Biochemist: A tyrosine sits on a strand at this site, among greasy side chains and close to a lysine. The target is a Peptidase M23 domain-containing protein, from uncultured Candidatus Thioglobus sp.

Target sequence: MSGKIVKNFSKNHLGLTFKTQSGQSVRAIRDGKVVYSGDKMKSHGKMIIIKHPLGFYSSYTQNQILKVTDGDEVSKGQIIAVTGKTPFYFEMKKFSSPINPLKYLK

Starting nanobody: QVQLQESGGGLVQPGGSLRLSCAASGFTVETAVMGWFRQAPGKEREFVAASLSLIRDTNYADSVKGRFTISTDNAKNTVYLQMNSLNSGDTAVYYCAAVKNIWVNWYDPDKYDYWGQGTQVTVSS

Structure prediction before any mutation:
């Protein structure tokens, strides 16, 4: 994920907020399966959630355009969304616990 | 205003089954983490199960895996806990809980914002 992180993972911020411009490509961080693509969570805007091996999930939120749908298989680096005006917000969990995404964005 | 109302508790023999229900209002269960916790007398509140219907993810405490099943009916805005093969260790007050922020530790009762009043399950010999 390219872009400057403007808010890091903490007790009160369980993801990463990026300084992004509208129209930037959002890419899957790993191979996985799209388990959700939609906007049912209004606080997160247009959002994709991808399930990865070993109990990992990644969440790609505040997008302008979603390019994948529920059930799609995705590859690491595949374009899955386009950013909008709201800063891009990225979350991860392992099993039932949120985790700091920084280790996994290398 | 958020409300959670549990029902379905009662007295059951060892090896029996019960189904708990939690009717929710004031939020949509599909987009929330819905949890079941239990508290026996003199013990701390213990995680039982949790689910997020949006992504079809569920987690169970080891002590209930294979015996309990959490499920949702999004049309009725209701979450269930099917409890099979009950034993005396399952005797407790069972609480329904919810949190709208789905990226919290689901095992930690302190992360849940909304709680029902509880329903008693008693497994007697």
């Amino acid at each position: 994920m390219s872009g400057k992180i403007v808010k890091n993972f903490s007790k009160n911020h369980l993801g990463l907020t990026f300084k992004t411009q509208s129209g930037q490509s959002v890419r899957a961080i790993r191979d996985g399966k799209v388990v959700y693509s939609g906007d049912k969570m209004k606080s997160h805007g247009k959002m994709i959630i991808i399930k990865h091996p070993l109990g990992f999930y990644s969440s790609y939120t505040q997008n302008q355009i979603l390019k994948v749908t529920d059930g799609d298989e995705v590859s690491k680096g595949q374009i899955i969304a386009v950013t909008g005006k709201t800063p891009f917000y990225f979350e991860m969990k392992k099993f039932s616990s949120p985790i700091n995404p920084l280790k996994y964005l290398k | 205003q958020v409300q959670l109302q549990e029902s379905g508790g009662g007295l059951v023999q060892p090896g029996g089954s019960l189904r708990l229900s939690c009717a929710a209002s004031g939020f949509t269960v599909e987009t929330a983490v819905m949890g079941w916790f239990r508290q026996a007398p003199g013990k701390e509140r213990e995680f039982v199960a949790a689910s997020l219907s949006l992504i079809r993810d569920t987690n169970y405490a080891d002590s209930v895996k294979g015996r309990f099943t959490i499920s949702t009916d999004n049309a009725k805005n209701t979450v269930y806990l099917q409890m099979n093969s009950l034993n005396s260790g399952d005797t407790a007050v069972y609480y329904c809980a919810a949190v709208k922020n789905i990226w919290v530790n689901w095992y930690d009762p302190d992360k849940y914002d909304y709680w029902g009043q509880g329903t008693q399950v008693t497994v007697s010999s």

Where does the nanobody sit?

Structural biologist: Every structure and outcome here is computed, not measured. With each chain numbered sequentially, that tyrosine is target Tyr57, and the binder's CDR2 and CDR3 loops meet over it. CDR1 lies against target Lys40 and Met41.

Biochemist: The first candidate changes binder Leu54 to Arg, Ile55 to Leu and Asn105 to Ser.

Structural biologist: It ranks far lower than the start. In CDR2, Leu54 rests on target Tyr36, Lys40 and Met41, and Ile55 on Val35, Ile49 and Tyr57. Charge and altered branching may suit that greasy surface poorly, but no reliable pose emerges.

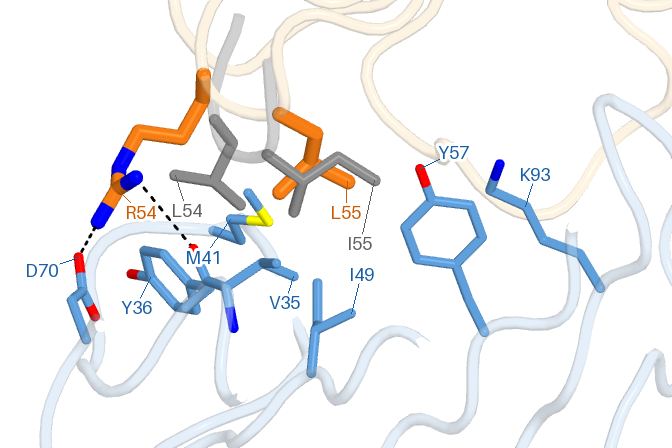
Leu54 to Arg and Ile55 to Leu near target Tyr36 and Ile49, with old side chains gray, new ones orange and target residues blue. In every panel, a dashed line is a polar contact in that particular model; the text goes by what most predictions agree on, which may be fewer bonds.

Biochemist: And Leu54 to Thr with Asn105 to Gly?

Structural biologist: That ranks far lower too, with no dependable placement. Threonine offers less hydrophobic surface, while glycine could loosen CDR3, where Asn105 only grazes the target's Ser96 loop.

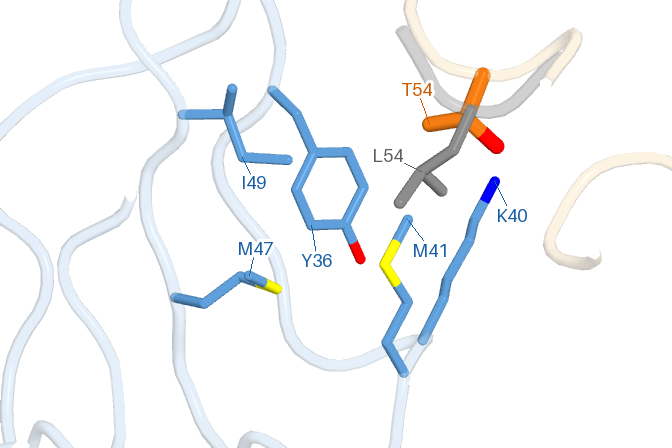
Leu54 to Thr near target Tyr36, Lys40 and Met41.

Biochemist: What about Asn59 to Lys in CDR2?

Structural biologist: The ranking is about the same, so the start stays. The hydrogen bond to target Ser96 goes, as does binder Asp57's salt bridge to target Lys93. Neither seems essential here.

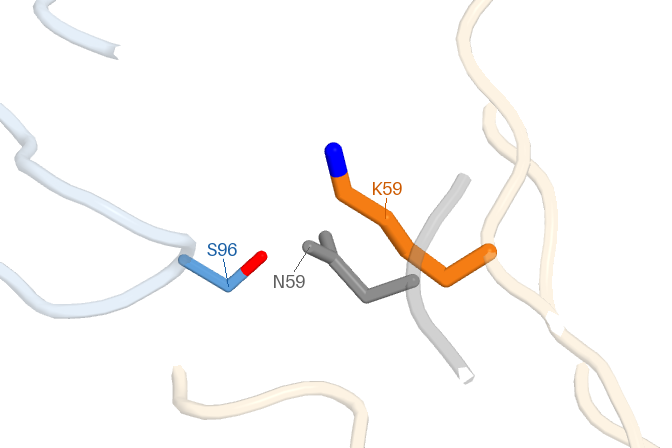
Asn59 to Lys beside target Ser96.

Biochemist: In CDR3, Ile102 to Leu and Trp103 to Phe?

Structural biologist: The pair is predicted to strengthen binding greatly and becomes the current lead. Leu102 keeps the contact with target Met41. Phe103 gives up tryptophan's hydrogen bond to target Glu91, but retains its packing against Ile49, Tyr57, Ser59 and Glu91 through Lys93, and adds Ser58. The smaller ring may seat better, though either mutation could be responsible.

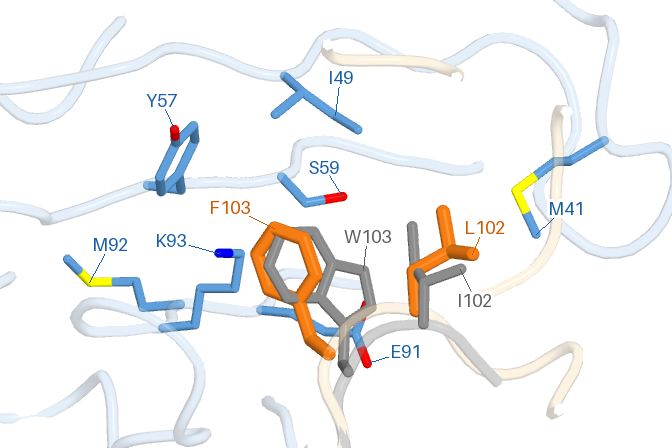
Trp103 to Phe and Ile102 to Leu among target Met41, Tyr57 and Glu91.

Biochemist: Lys111 to Ser, further along CDR3?

Structural biologist: It ranks higher and is carried forward. Neither side chain touches the target consistently, so contacts don't explain the gain.

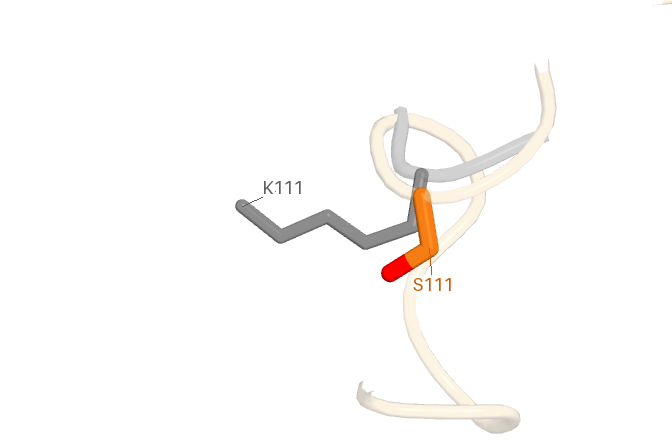
Lys111 to Ser, with no target residue close enough to draw.

Biochemist: Ile55 to Val with Asp57 to Met?

Structural biologist: Together they are predicted to weaken binding sharply. The shorter valine reaches target Tyr36 and Ile49 but loses Val35 and Tyr57. Methionine still lies against Tyr57 but cannot form a salt bridge with Lys93. Binder Phe103 also leaves Tyr57 and Ser58, suggesting that the two loops settle together.

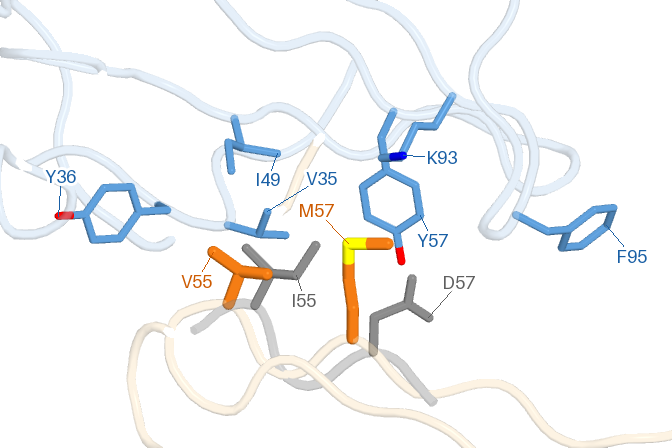
Ile55 to Val and Asp57 to Met near target Val35, Tyr57 and Lys93.

Biochemist: How about Asn101 to Arg, Asn105 to Asp and Tyr107 to Arg?

Structural biologist: This candidate ranks higher and is now the current lead. The new CDR3 side chains only brush the target, Arg101 at Leu14 and the others around Ser96. Elsewhere, binder Asp57 gains a hydrogen bond to target Tyr57 and binder Trp106 settles against Lys93, while binder Asn59 loses its bond to Ser96. The benefit may be indirect, and no single mutation can be credited.

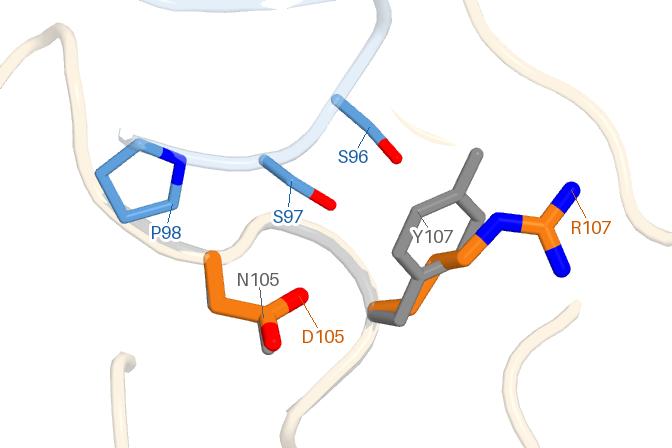
Asn105 to Asp and Tyr107 to Arg beside target Ser96, Ser97 and Pro98.

Biochemist: Leu54 to His, Ile55 to Val and Val104 to Ala?

Structural biologist: They rank far below the current lead, and the pose is uncertain. All three alter hydrophobic contacts, including Val104's with target Leu14, so lost packing is a plausible cause.

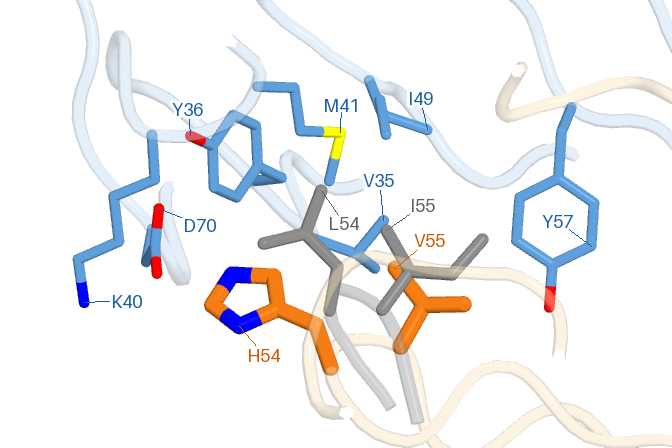
Leu54 to His and Ile55 to Val near target Val35, Tyr36 and Ile49.

Biochemist: Lys100 to Gln, Arg101 to Asn and Phe103 to Trp?

Structural biologist: Binding is predicted to weaken greatly. Gln100 and Asn101 merely skim target Met41. Tryptophan hydrogen-bonds to target Ser59 and Glu91 and reaches Ile49, but loses Tyr57, Ser58 and Met92, and binder Val104 leaves Leu14. Added hydrogen bonds need not make up for lost packing.

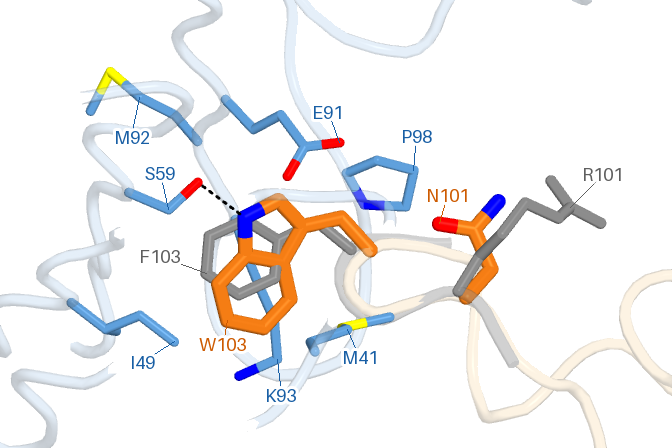
Phe103 to Trp and Arg101 to Asn near target Met41, Ser59 and Glu91.

Biochemist: Phe103 to Arg alone?

Structural biologist: It ranks far lower. The nanobody adopts a different pose, with arginine bonding to the backbone of target Ser37 and pairing with Asp70. The ring's original contacts all vanish, which suggests that it anchors the interface.

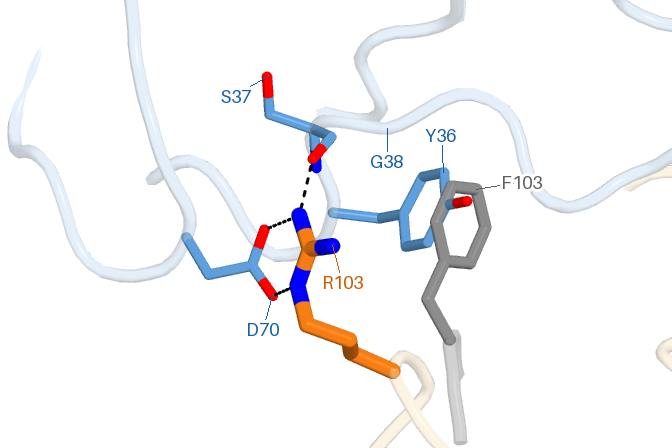
Phe103 to Arg near target Ser37 and Asp70, with the old binder laid onto the new pose.

Biochemist: Ile55 to Arg, Arg101 to Tyr and Arg107 to Leu?

Structural biologist: This set falls far down the ranking and yields no trustworthy pose. The two replaced arginines hardly touch the target, so I suspect the charge brought to Ile55's hydrophobic patch.

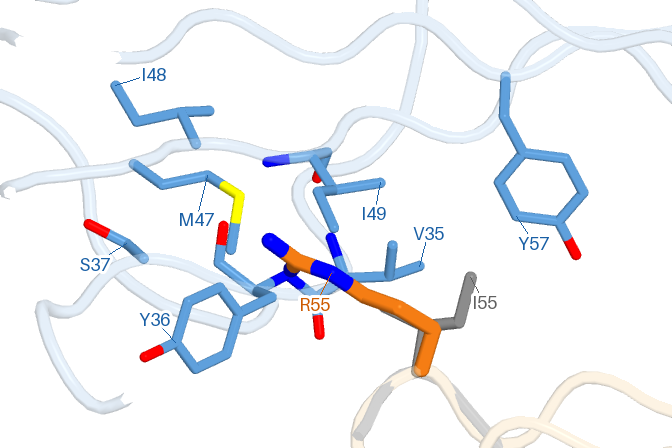
Ile55 to Arg near target Val35, Ile49 and Tyr57, with the variant laid onto the earlier design's pose.

Biochemist: Leu54 to Asn with Val104 to Ile?

Structural biologist: They are predicted to weaken binding greatly. Each keeps its partner, target Tyr36 and Leu14 respectively, though binder Trp106 slips off Lys93. An amide may suit the aromatic neighbor less well than leucine, but the contacts explain little of so large a drop.

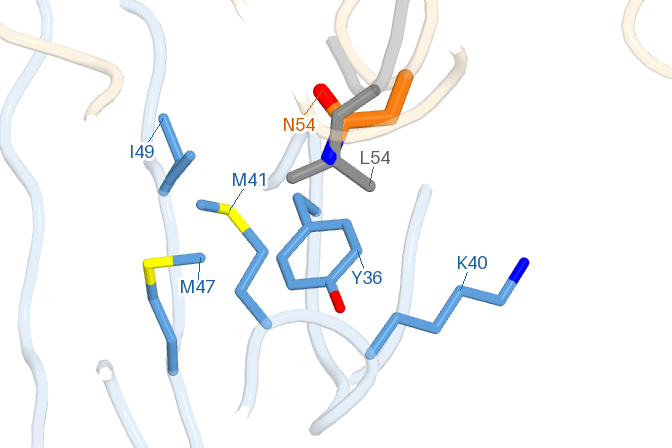
Leu54 to Asn near target Tyr36 and Met41.

Biochemist: Phe103 to Ser and Asp105 to Leu?

Structural biologist: The candidate ranks much lower. Serine, probably too small to replace the ring, lies against target Leu14 and Pro98 instead. Leu105 gains packing on Ser97 and Pro98, but binder Val104 loses Leu14, and Trp106 loses both Lys93 and its backbone hydrogen bond with Ser96.

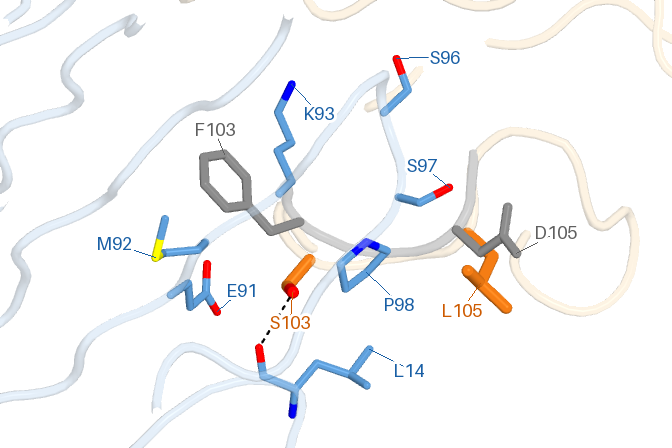
Phe103 to Ser and Asp105 to Leu near target Leu14, Lys93 and Pro98.

Biochemist: Val104 to Tyr with Arg107 to Ser?

Structural biologist: A large weakening of binding is predicted. Tyrosine still meets target Leu14, Ser107 drifts clear of Ser96, and binder Phe103 loses Ser58. The extra bulk might nudge the neighboring ring, but that is uncertain.

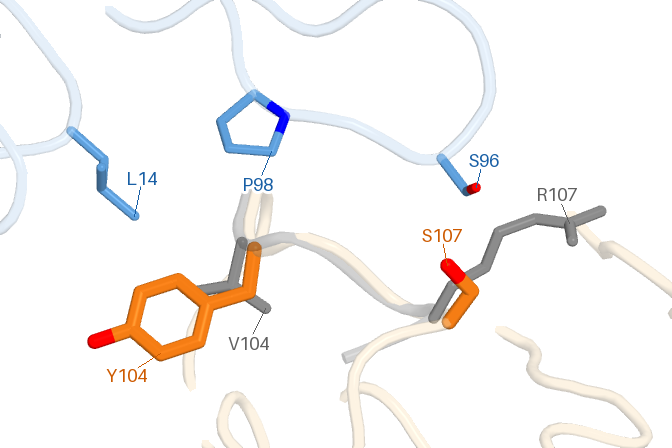
Val104 to Tyr and Arg107 to Ser near target Leu14 and Ser96.

Biochemist: Asp57 to Gln and Val104 to Asn?

Structural biologist: These rank far lower. Glutamine trades the salt bridge and the hydrogen bond to target Tyr57 for neutral bonds to Lys93 and the Phe95 backbone. Polar Asn104 only grazes Leu14. Binder Phe103 loses Tyr57 and Ser58, and Trp106 loses Lys93, so the disturbance appears to spread.

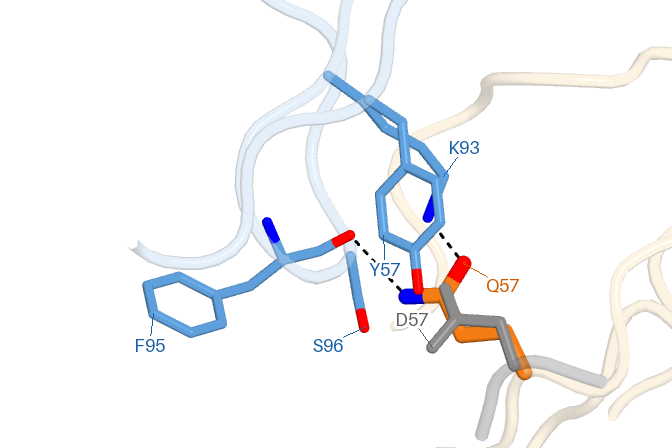
Asp57 to Gln near target Tyr57, Lys93 and Phe95.

Biochemist: And Arg101 to Asn with Phe103 to Trp, keeping Lys100?

Structural biologist: It ranks far lower, so the earlier drop doesn't require Gln100. Asn101 makes no lasting contact. Tryptophan bonds to target Glu91 and touches Ile49 but loses Ser58 and Met92, and binder Val104 again leaves Leu14. The larger ring is the likelier cause, though it isn't isolated.

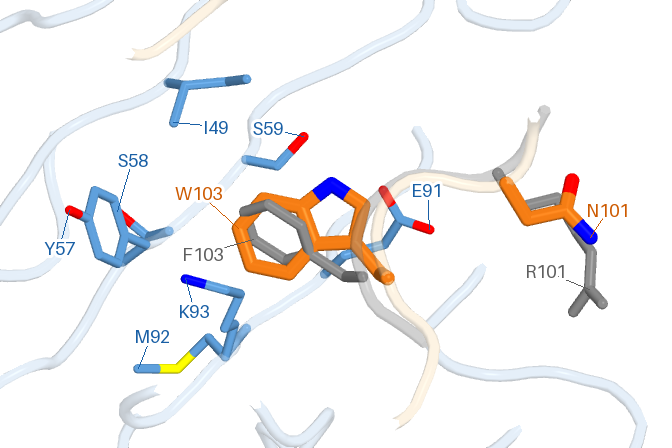
Phe103 to Trp and Arg101 to Asn near target Tyr57, Ser58 and Glu91.

Biochemist: Which design comes out best?

Structural biologist: The one combining Asn101 to Arg, Ile102 to Leu, Trp103 to Phe, Asn105 to Asp, Tyr107 to Arg and Lys111 to Ser. It ranks far above the start, with a confidently predicted interface.

Final sequence: QVQLQESGGGLVQPGGSLRLSCAASGFTVETAVMGWFRQAPGKEREFVAASLSLIRDTNYADSVKGRFTISTDNAKNTVYLQMNSLNSGDTAVYYCAAVKRLFVDWRDPDSYDYWGQGTQVTVSS

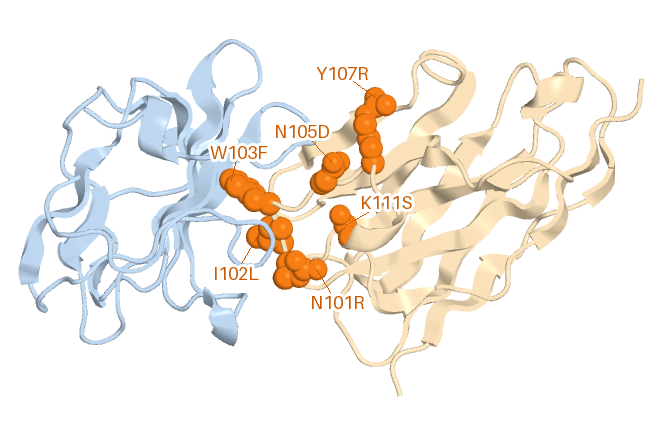
The whole final complex, with the target pale blue, the binder pale orange and side chains that differ from the start as orange spheres.

Biochemist: So what does this target want?

Structural biologist: The predictions favor phenylalanine at binder position 103, against target Tyr57 through Ser59 and Glu91 through Lys93. Aliphatic side chains surround it: Leu102 on target Met41 and Met47, Val104 on Leu14, Leu54 on Tyr36, and Ile55 on Val35, Ile49 and Tyr57. Binder Asp57 and Trp106 both engage target Lys93, while the unmutated Glu30 pairs with target Lys40. Charged residues fit at the lightly touching positions 101, 105 and 107, and serine is favored over lysine at 111.

The predictions argue against arginine at 103 and, less directly, tryptophan or serine there. They also disfavor replacing Leu54, Ile55, Asp57 or Val104, even conservatively, although those mutations always come in combinations.